# Designing a minibinder against a response regulator

The target is a response regulator with a CheY-like receiver domain and a winged-helix DNA-binding domain, and its sequence here may cover just one domain.

Target sequence: MEAFEILLVEDNPGYVRLMTEALKEDNVPSNLSVVMDGIEALSFLRRENRYAYASLPDLILLDLNMPKKNGYEVLAEIKNDPDLRHIPVVVMTTSNTEEDILTCYDLNANCYIVKPIDLDRFMGTVRSVVNFWFGVVKLMKSK

Starting binder sequence: SRERLERRKRAEEETFDEMLRTLSRLKKKAGGERKEEYEFVEEALIDFKNVMMEQFDEIIAKFQ

All structures and binding effects below are computed, and only experiments could confirm them.

## Helix 2 and the amino terminus

The first mutant changes binder glutamine 55 to phenylalanine. From helix 2, Gln55 hydrogen-bonds to the backbone of target Tyr112 and Val114 and lies against target Ile113 and Val114. The calculation disfavors the change. It yields no reliable binding mode, so new contacts cannot be read. A rigid aromatic ring may be too bulky to sit this close to a strand, and it offers nothing in place of the amide's hydrogen bonds.

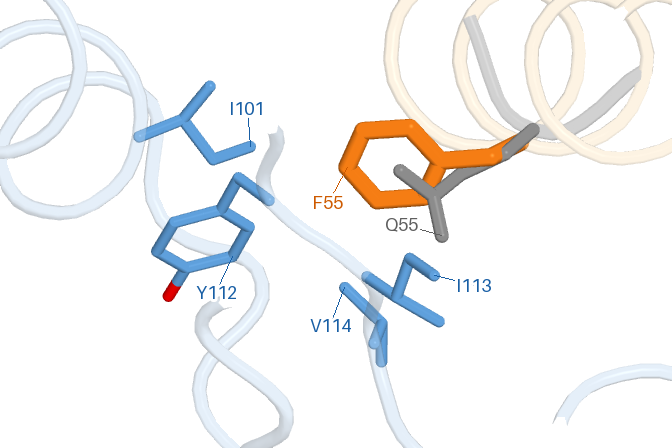
Glutamine 55 to phenylalanine beside target Ile101, Tyr112, Ile113 and Val114, with the old side chain gray, the new one orange and target residues blue. These views use one predicted model apiece and draw its polar contacts as dashes; some don't hold up in repeat predictions, and the text doesn't count them.

Next come two substitutions in helix 2, valine 41 to isoleucine and isoleucine 59 to threonine. Val41 rests against target Gly135 and Leu139, and Ile59 against target Ile101. The pair makes a poorer predicted binder, whose placement on the target is uncertain. Putting a smaller, polar threonine opposite an isoleucine could cost hydrophobic contact, although the two changes cannot be separated here.

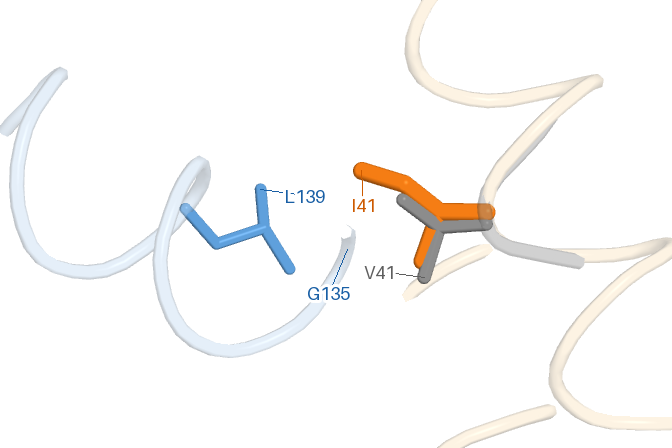
Valine 41 to isoleucine, with target Gly135 and Leu139.

Another mutant combines serine 1 to tyrosine with phenylalanine 56 to arginine. Ser1, just ahead of helix 1, makes a backbone hydrogen bond with target Glu98, while Phe56 in helix 2 only grazes target Tyr105. This combination is disfavored by the calculation and has no dependable docked structure. The old contacts offer little explanation, since a backbone bond needs no particular side chain and Phe56 hardly reaches the target.

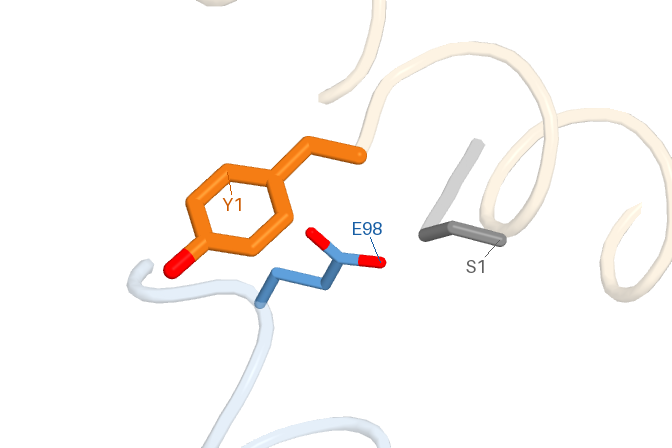
Serine 1 to tyrosine, with target Glu98.

Now three helix 2 residues change together: valine 41 to isoleucine, alanine 44 to valine and phenylalanine 48 to leucine. Val41 meets target Gly135 and Leu139, Ala44 meets target Asn131, and Phe48 spans target Cys111, Ile113, Val129 and Phe132. The result is a much poorer predicted binder that the calculation cannot place with confidence. Leucine may underfill the hydrophobic patch that the ring covers, and valine may crowd a spot suited to a methyl group.

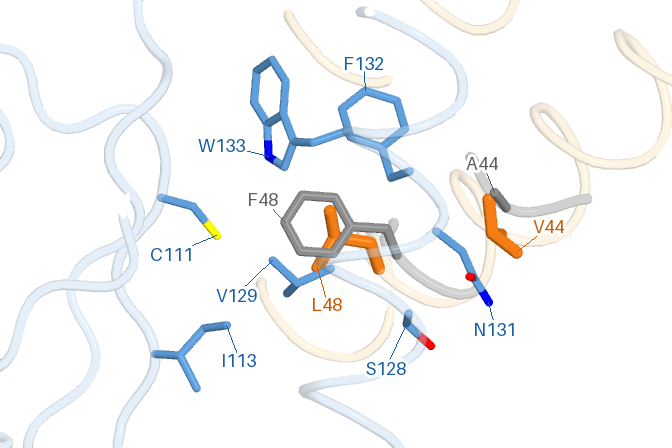
Phenylalanine 48 to leucine and alanine 44 to valine, with target Cys111, Ile113, Ser128, Val129, Asn131, Phe132 and Trp133.

The next mutant carries arginine 4 to asparagine, alanine 44 to leucine and methionine 52 to glutamine. In helix 1, Arg4 leans on target Leu102 and forms a salt bridge with target Asp106. Ala44 adjoins target Asn131, and Met52 touches target Ile113. The calculation strongly disfavors this set and leaves the complex ill defined. Any of the three could be responsible, through a lost charge, added bulk or a polar amide facing a hydrophobic residue.

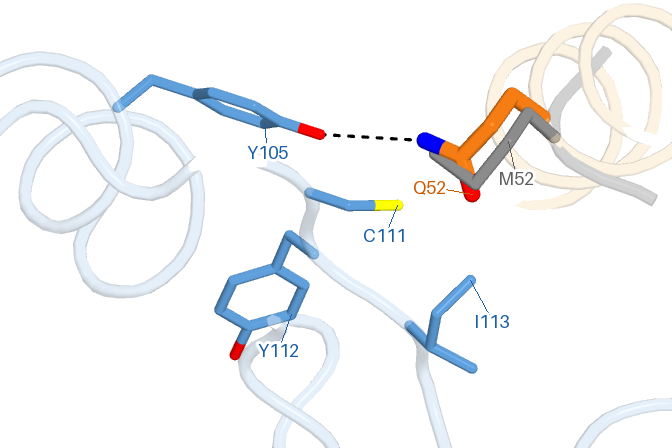
Methionine 52 to glutamine, with target Tyr105, Cys111, Tyr112 and Ile113.

Leucine 5 to methionine is then paired with glutamine 55 to isoleucine. Leu5 sits against target Glu98 and Leu102, and Gln55 bonds to the target backbone at Tyr112 and Val114. This mutant is a far poorer predicted binder, again without a trustworthy arrangement. Isoleucine branches right next to the main chain and may fit awkwardly against the target strand, but the methionine could also contribute.

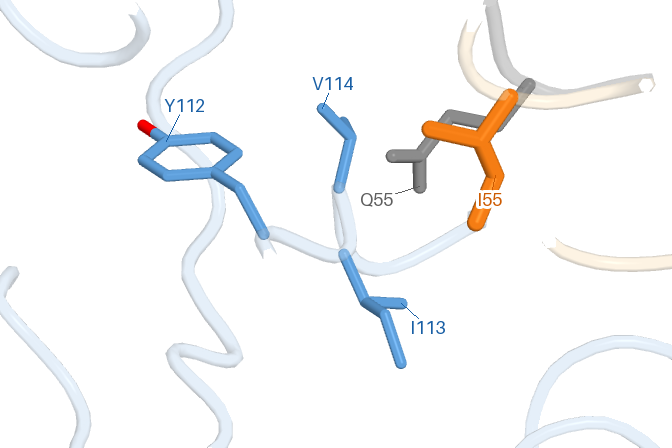
Glutamine 55 to isoleucine, with target Tyr112, Ile113 and Val114.

## Around target Ile101 and Phe132

A single substitution in helix 1 changes lysine 9 to tyrosine. Lys9 has no lasting contact with the target. The calculation favors the mutant, which becomes the baseline. Tyr9 itself only brushes target Ile101, but binder Leu5 now reaches Ile101 too, and Arg2 gains a backbone hydrogen bond with target Glu98. Meanwhile binder Phe16 loses target Phe132, and Phe48 and Met52 lose target Ile113. The ring may help indirectly, by changing how the start of helix 1 settles on the target.

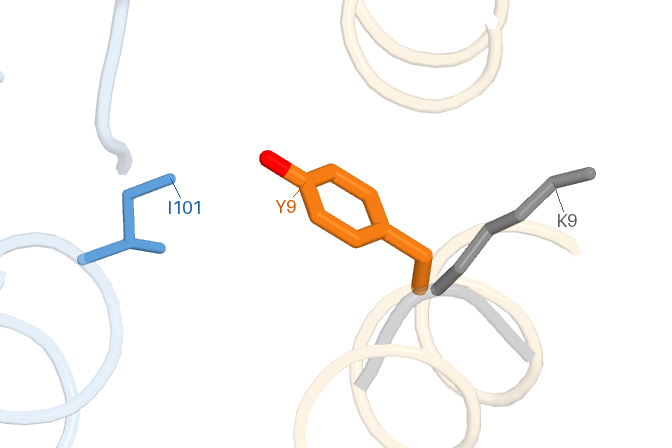
Lysine 9 to tyrosine, with target Ile101.

On this baseline, serine 1 to threonine is combined with leucine 45 to methionine. Ser1 now only skims target Glu98 and Leu102, while Leu45 in helix 2 lies against target Phe132. The outcome is a poorer predicted binder. Yet Thr1 makes a backbone hydrogen bond with Glu98, Met45 still meets Phe132, and binder Phe16 regains Phe132. The contacts do not account for the decline.

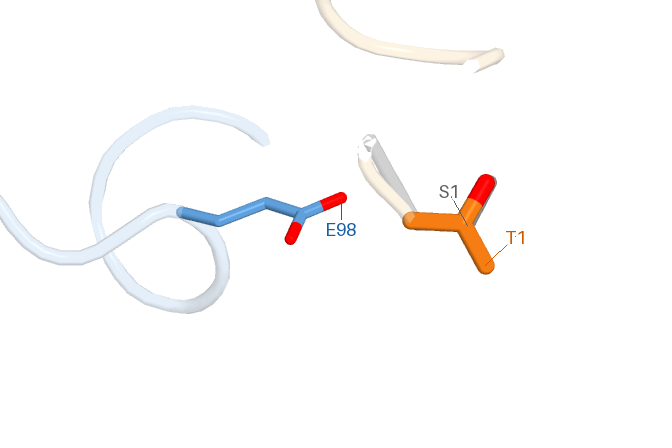
Serine 1 to threonine, with target Glu98.

The following mutant joins valine 41 to isoleucine with leucine 45 to valine. These residues lie one helical turn apart, Val41 facing target Gly135 and Leu139 and Leu45 facing target Phe132. The pair is favored by the calculation, and both substitutions are carried forward. Each new side chain keeps its partners. In addition, binder Phe16 returns to Phe132, and Phe48 picks up target Ile113 and Ser128. Adding a carbon opposite glycine while removing one opposite phenylalanine may match the target's contour more closely. Ile41 also appears in two earlier disfavored mutants, which shows why a combination cannot judge each of its members.

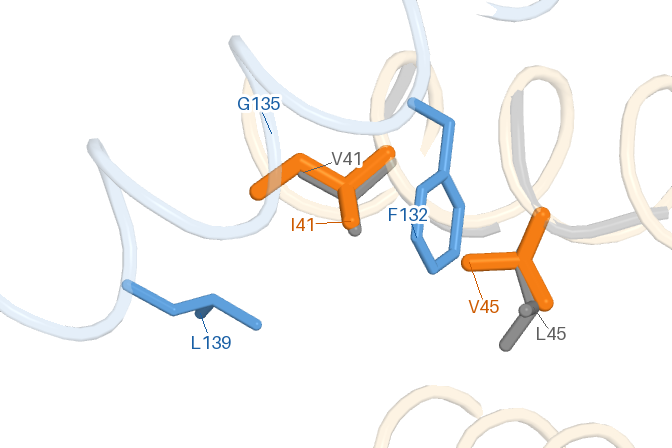
Valine 41 to isoleucine and leucine 45 to valine, with target Phe132, Gly135 and Leu139.

## From target Tyr105 to Leu139

In helix 1, arginine 8 to tyrosine is tested alone. Arg8 lies along target Tyr105. The mutant is about as good a predicted binder as the baseline, which is retained. Tyr8 keeps Tyr105, adds target Leu102 and hydrogen-bonds to target Asp106. Binder Glu12 gains Tyr105 and Leu23 gains target Leu139, while Met52 loses target Cys111. Tyrosine's ring and hydroxyl suit this mixed surface, but extra contacts need not improve the prediction.

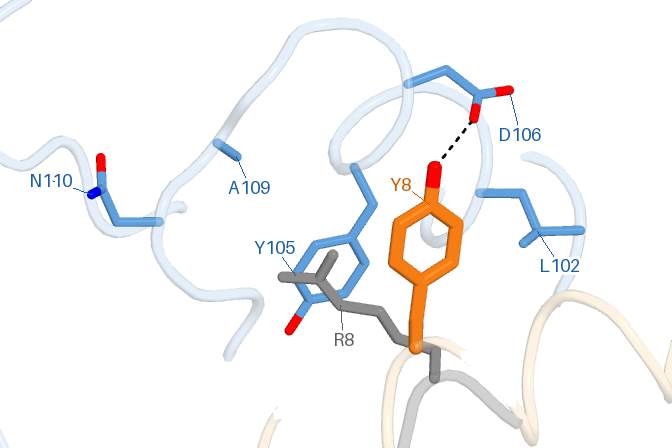
Arginine 8 to tyrosine, with target Leu102, Tyr105, Asp106, Ala109 and Asn110.

Arginine 8 to methionine comes next, together with lysine 62 to glutamate. Arg8 touches target Tyr105, and Lys62, near the end of helix 2, rests on target Asn96 and hydrogen-bonds to it. The calculation is essentially indifferent, so neither substitution is kept. Met8 still touches Tyr105, and Glu62 still bonds to Asn96. An asparagine amide can both donate and accept hydrogen bonds, which may explain why the reversed charge is tolerated.

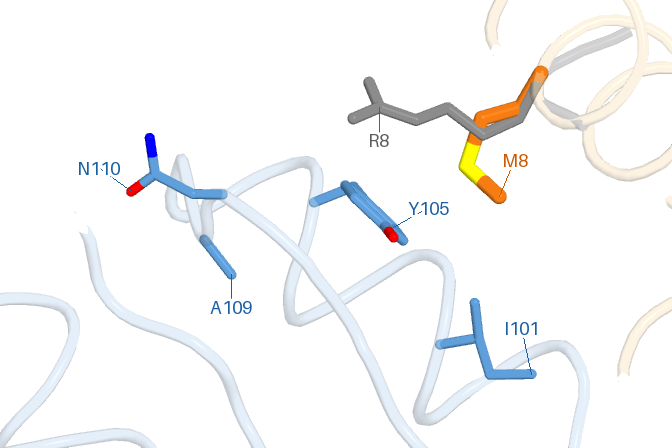
Arginine 8 to methionine, with target Ile101, Tyr105, Ala109 and Asn110.

Another pair is arginine 2 to isoleucine and valine 51 to isoleucine. Arg2 has its backbone hydrogen bond with target Glu98, and Val51 in helix 2 just reaches target Thr125 and Ser128. Predicted binding hardly moves, and the baseline stands. Ile2 preserves the backbone bond, and the longer Ile51 settles against Thr125. Binder Leu23 gains target Leu139, and Phe48 trades its packing against Ser128 for a backbone hydrogen bond. Both positions seem accommodating.

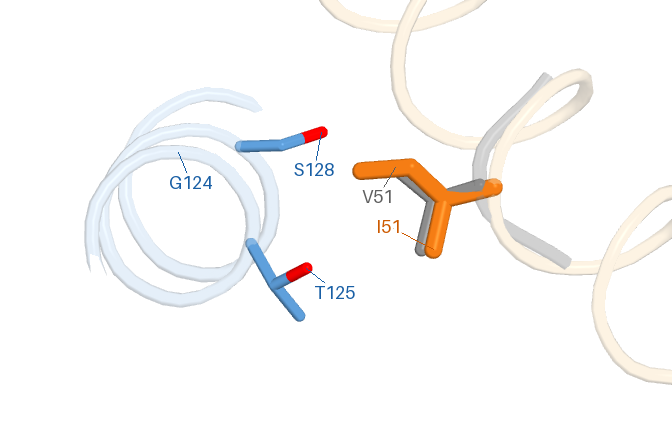
Valine 51 to isoleucine, with target Gly124, Thr125 and Ser128.

At the start of helix 2, a mutant combines arginine 34 to tyrosine, tyrosine 38 to phenylalanine and isoleucine 41 to valine. Arg34 grazes target Ser142, Tyr38 lies against target Leu139, and Ile41 covers target Gly135 and Leu139. These changes give a poorer predicted binder. Neither Tyr34 nor Phe38 holds a steady contact, Val41 only skims its partners, and the salt bridge from binder Glu54 to target Arg121 disappears. This end of the helix probably loosens around Leu139, though no single substitution can be blamed.

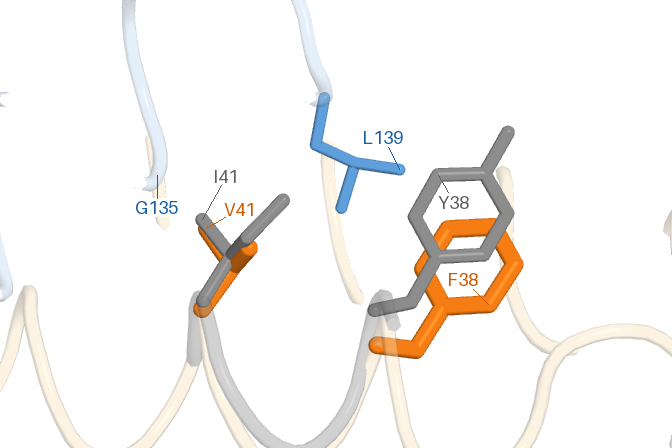
Isoleucine 41 to valine and tyrosine 38 to phenylalanine, with target Gly135 and Leu139.

## The rim and the middle of the interface

Arginine 8 to tyrosine returns, now with phenylalanine 40 to tryptophan and phenylalanine 63 to leucine. Arg8 meets target Tyr105. In helix 2, Phe40 lies against target Val28, Asn131 and Phe134, and Phe63 against target Glu98. This mutant is a better predicted binder, and all three substitutions enter the baseline.

Tyr8 again contacts target Leu102, Tyr105 and Asp106, Trp40 keeps the same partners, and Leu63 only brushes Glu98. The side effects seen with Tyr8 alone recur, and binder Ile59 also gains target Ile101. Since Tyr8 alone is neutral, the gain probably involves one or both of the other changes. Tryptophan's broader ring may cover its largely hydrophobic patch more fully.

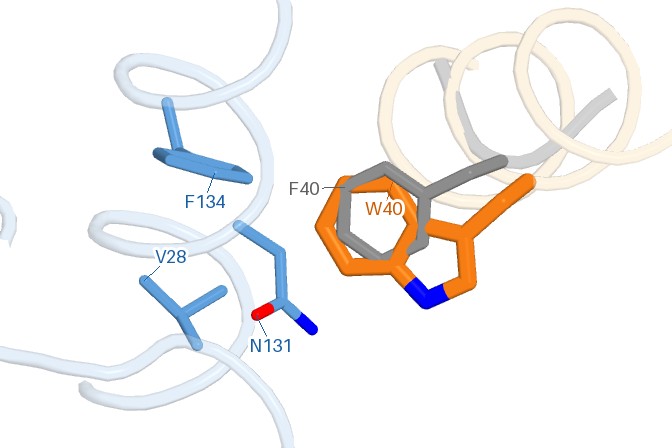
Phenylalanine 40 to tryptophan, with target Val28, Asn131 and Phe134.

Arginine 2 to isoleucine is now paired with phenylalanine 56 to asparagine. Arg2 makes its backbone bond with target Glu98, and Phe56 has no persistent target contact in this baseline. The calculation favors the pair, and both are adopted. Ile2 keeps the bond, and Asn56 likewise stays clear of the target. Binder Val51 gains target Thr125 and Leu63 gains Glu98, while Glu12 stops packing against target Tyr105. The benefit may come from a small shift in how the helices sit, but the contacts give no clear cause.

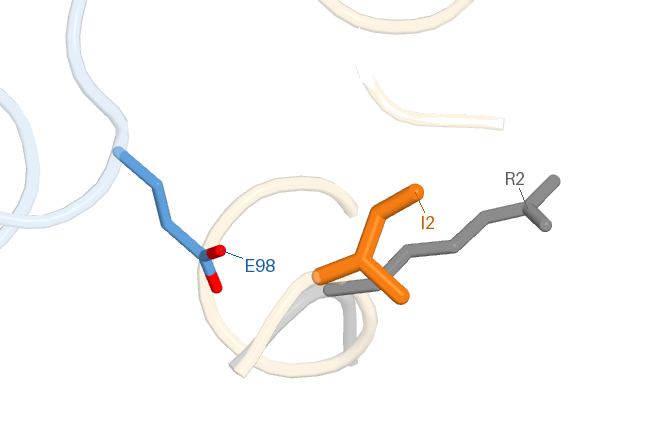
Arginine 2 to isoleucine, with target Glu98.

The next set is arginine 4 to serine, glutamate 12 to aspartate and alanine 44 to glutamate. Arg4 contacts target Leu102 and pairs with target Asp106, Glu12 hydrogen-bonds to target Tyr105, and Ala44 adjoins target Asn131. The mutant is strongly disfavored by the calculation. Ser4 only grazes target Glu98 and Leu102, Asp12 loses its contact, and Glu44 adds a hydrogen bond to Asn131. Binder Met52 gains target Cys111, but Ile2, Phe48 and Val51 lose target Glu98, Ser128 and Thr125, respectively. Shorter side chains probably weaken the hold of helix 1, and the larger Glu44 may displace helix 2.

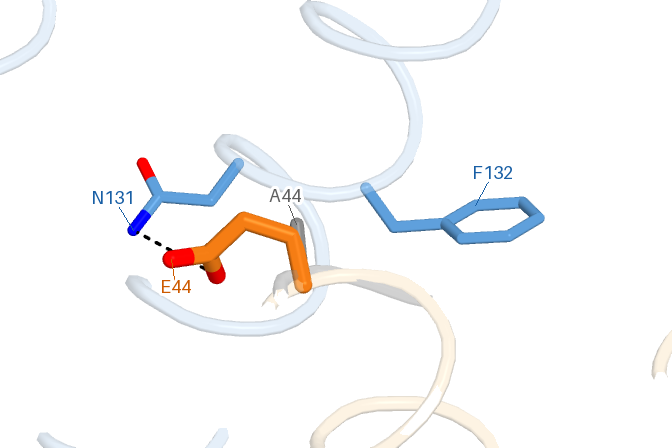
Alanine 44 to glutamate, with target Asn131 and Phe132.

Arginine 7 to glycine and serine 24 to arginine then accompany valine 51 to isoleucine. Arg7 and Ser24, both in helix 1, make no regular target contact, while Val51 touches target Thr125. The calculation rates this mutant about level with the baseline, which stays. Gly7 and Arg24 remain off the interface, and Ile51 keeps Thr125. Binder Phe48 gains a backbone hydrogen bond with target Ser128, and Glu58 loses its salt bridge to target Arg121. Little changes at the substituted sites, which likely explains the even result.

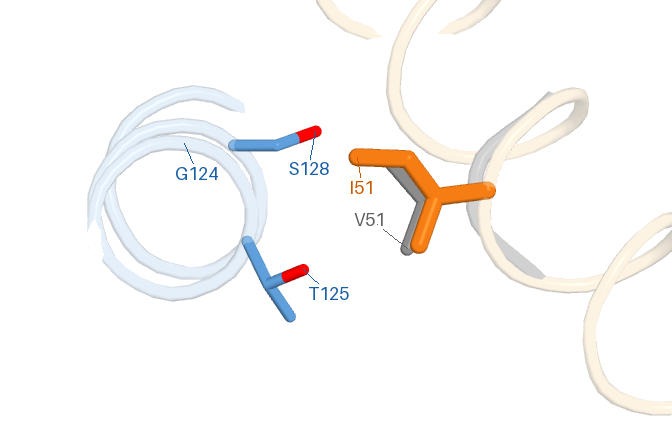
Valine 51 to isoleucine, with target Gly124, Thr125 and Ser128.

A further mutant carries arginine 34 to glutamate, glutamine 55 to leucine and lysine 62 to alanine. Arg34 skims target Ser142, Gln55 bonds to the backbone of target Tyr112 and Val114, and Lys62 bonds to target Asn96. It is neither a better nor a poorer predicted binder to any clear degree, and it is not adopted. Glu34 and Ala62 hold no contacts, and binder Phe48 loses target Cys111. Leu55 lightly touches target Ile113, Val114, Pro116, Arg121 and Thr125. The glutamine's hydrogen bonds thus appear dispensable in this baseline. Leucine is closer to glutamine in shape than phenylalanine or isoleucine is, so shape may matter here, although those two are tested on the starting design.

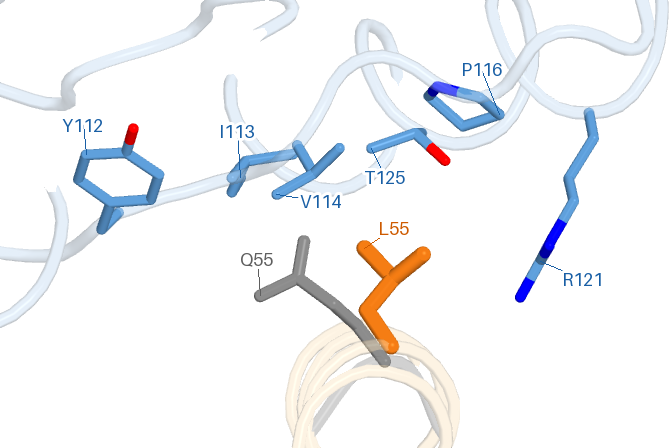
Glutamine 55 to leucine, with target Tyr112, Ile113, Val114, Pro116, Arg121 and Thr125.

## The whole interface

The best design overall is the baseline established by arginine 2 to isoleucine and phenylalanine 56 to asparagine. It differs from the start at Ile2, Tyr8, Tyr9, Trp40, Ile41, Val45, Asn56 and Leu63. It is a far better predicted binder, and its interface is modelled with confidence.

Final binder sequence: SIERLERYYRAEEETFDEMLRTLSRLKKKAGGERKEEYEWIEEAVIDFKNVMMEQNDEIIAKLQ

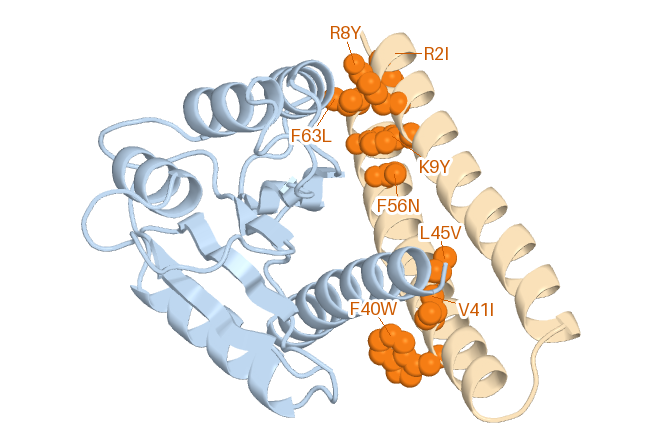
The whole final complex, with the target pale blue, the binder pale orange and the side chains that differ from the start as orange spheres.

The predictions favor a hydrophobic stripe along binder helix 2. Phe48 is its centre, covering target Cys111, Ile113, Ser128, Val129 and Phe132, with Met52 beside Ile113. Val45, helped by Phe16 and Met19 from helix 1, surrounds target Phe132. Binder Ile41, Tyr38 and Leu23 gather around target Leu139, and a large aromatic at position 40 covers target Val28, Asn131 and Phe134. A small residue at binder position 44 looks safest, since every enlargement falls in a strongly disfavored mutant, though always alongside other changes.

On helix 1, the predictions favor tyrosine at position 9 and a long, positive side chain at position 4 that reaches target Asp106. Binder Leu5 lies against target Ile101 and Leu102, while position 8 accepts arginine, methionine or tyrosine beside target Tyr105. Against the target strand, binder position 55 suits glutamine and appears to tolerate leucine. Binder positions 7, 24 and 62 seem permissive, and position 51 takes valine or isoleucine.

The predictions argue against shortening binder Arg4 or Phe48, placing phenylalanine or isoleucine at position 55, and making Met52 or Ile59 polar. Most of these warnings come from combined substitutions, so each is provisional. Overall, the calculation seems to favor side chains sized to the target's surface more than it favors additional contacts.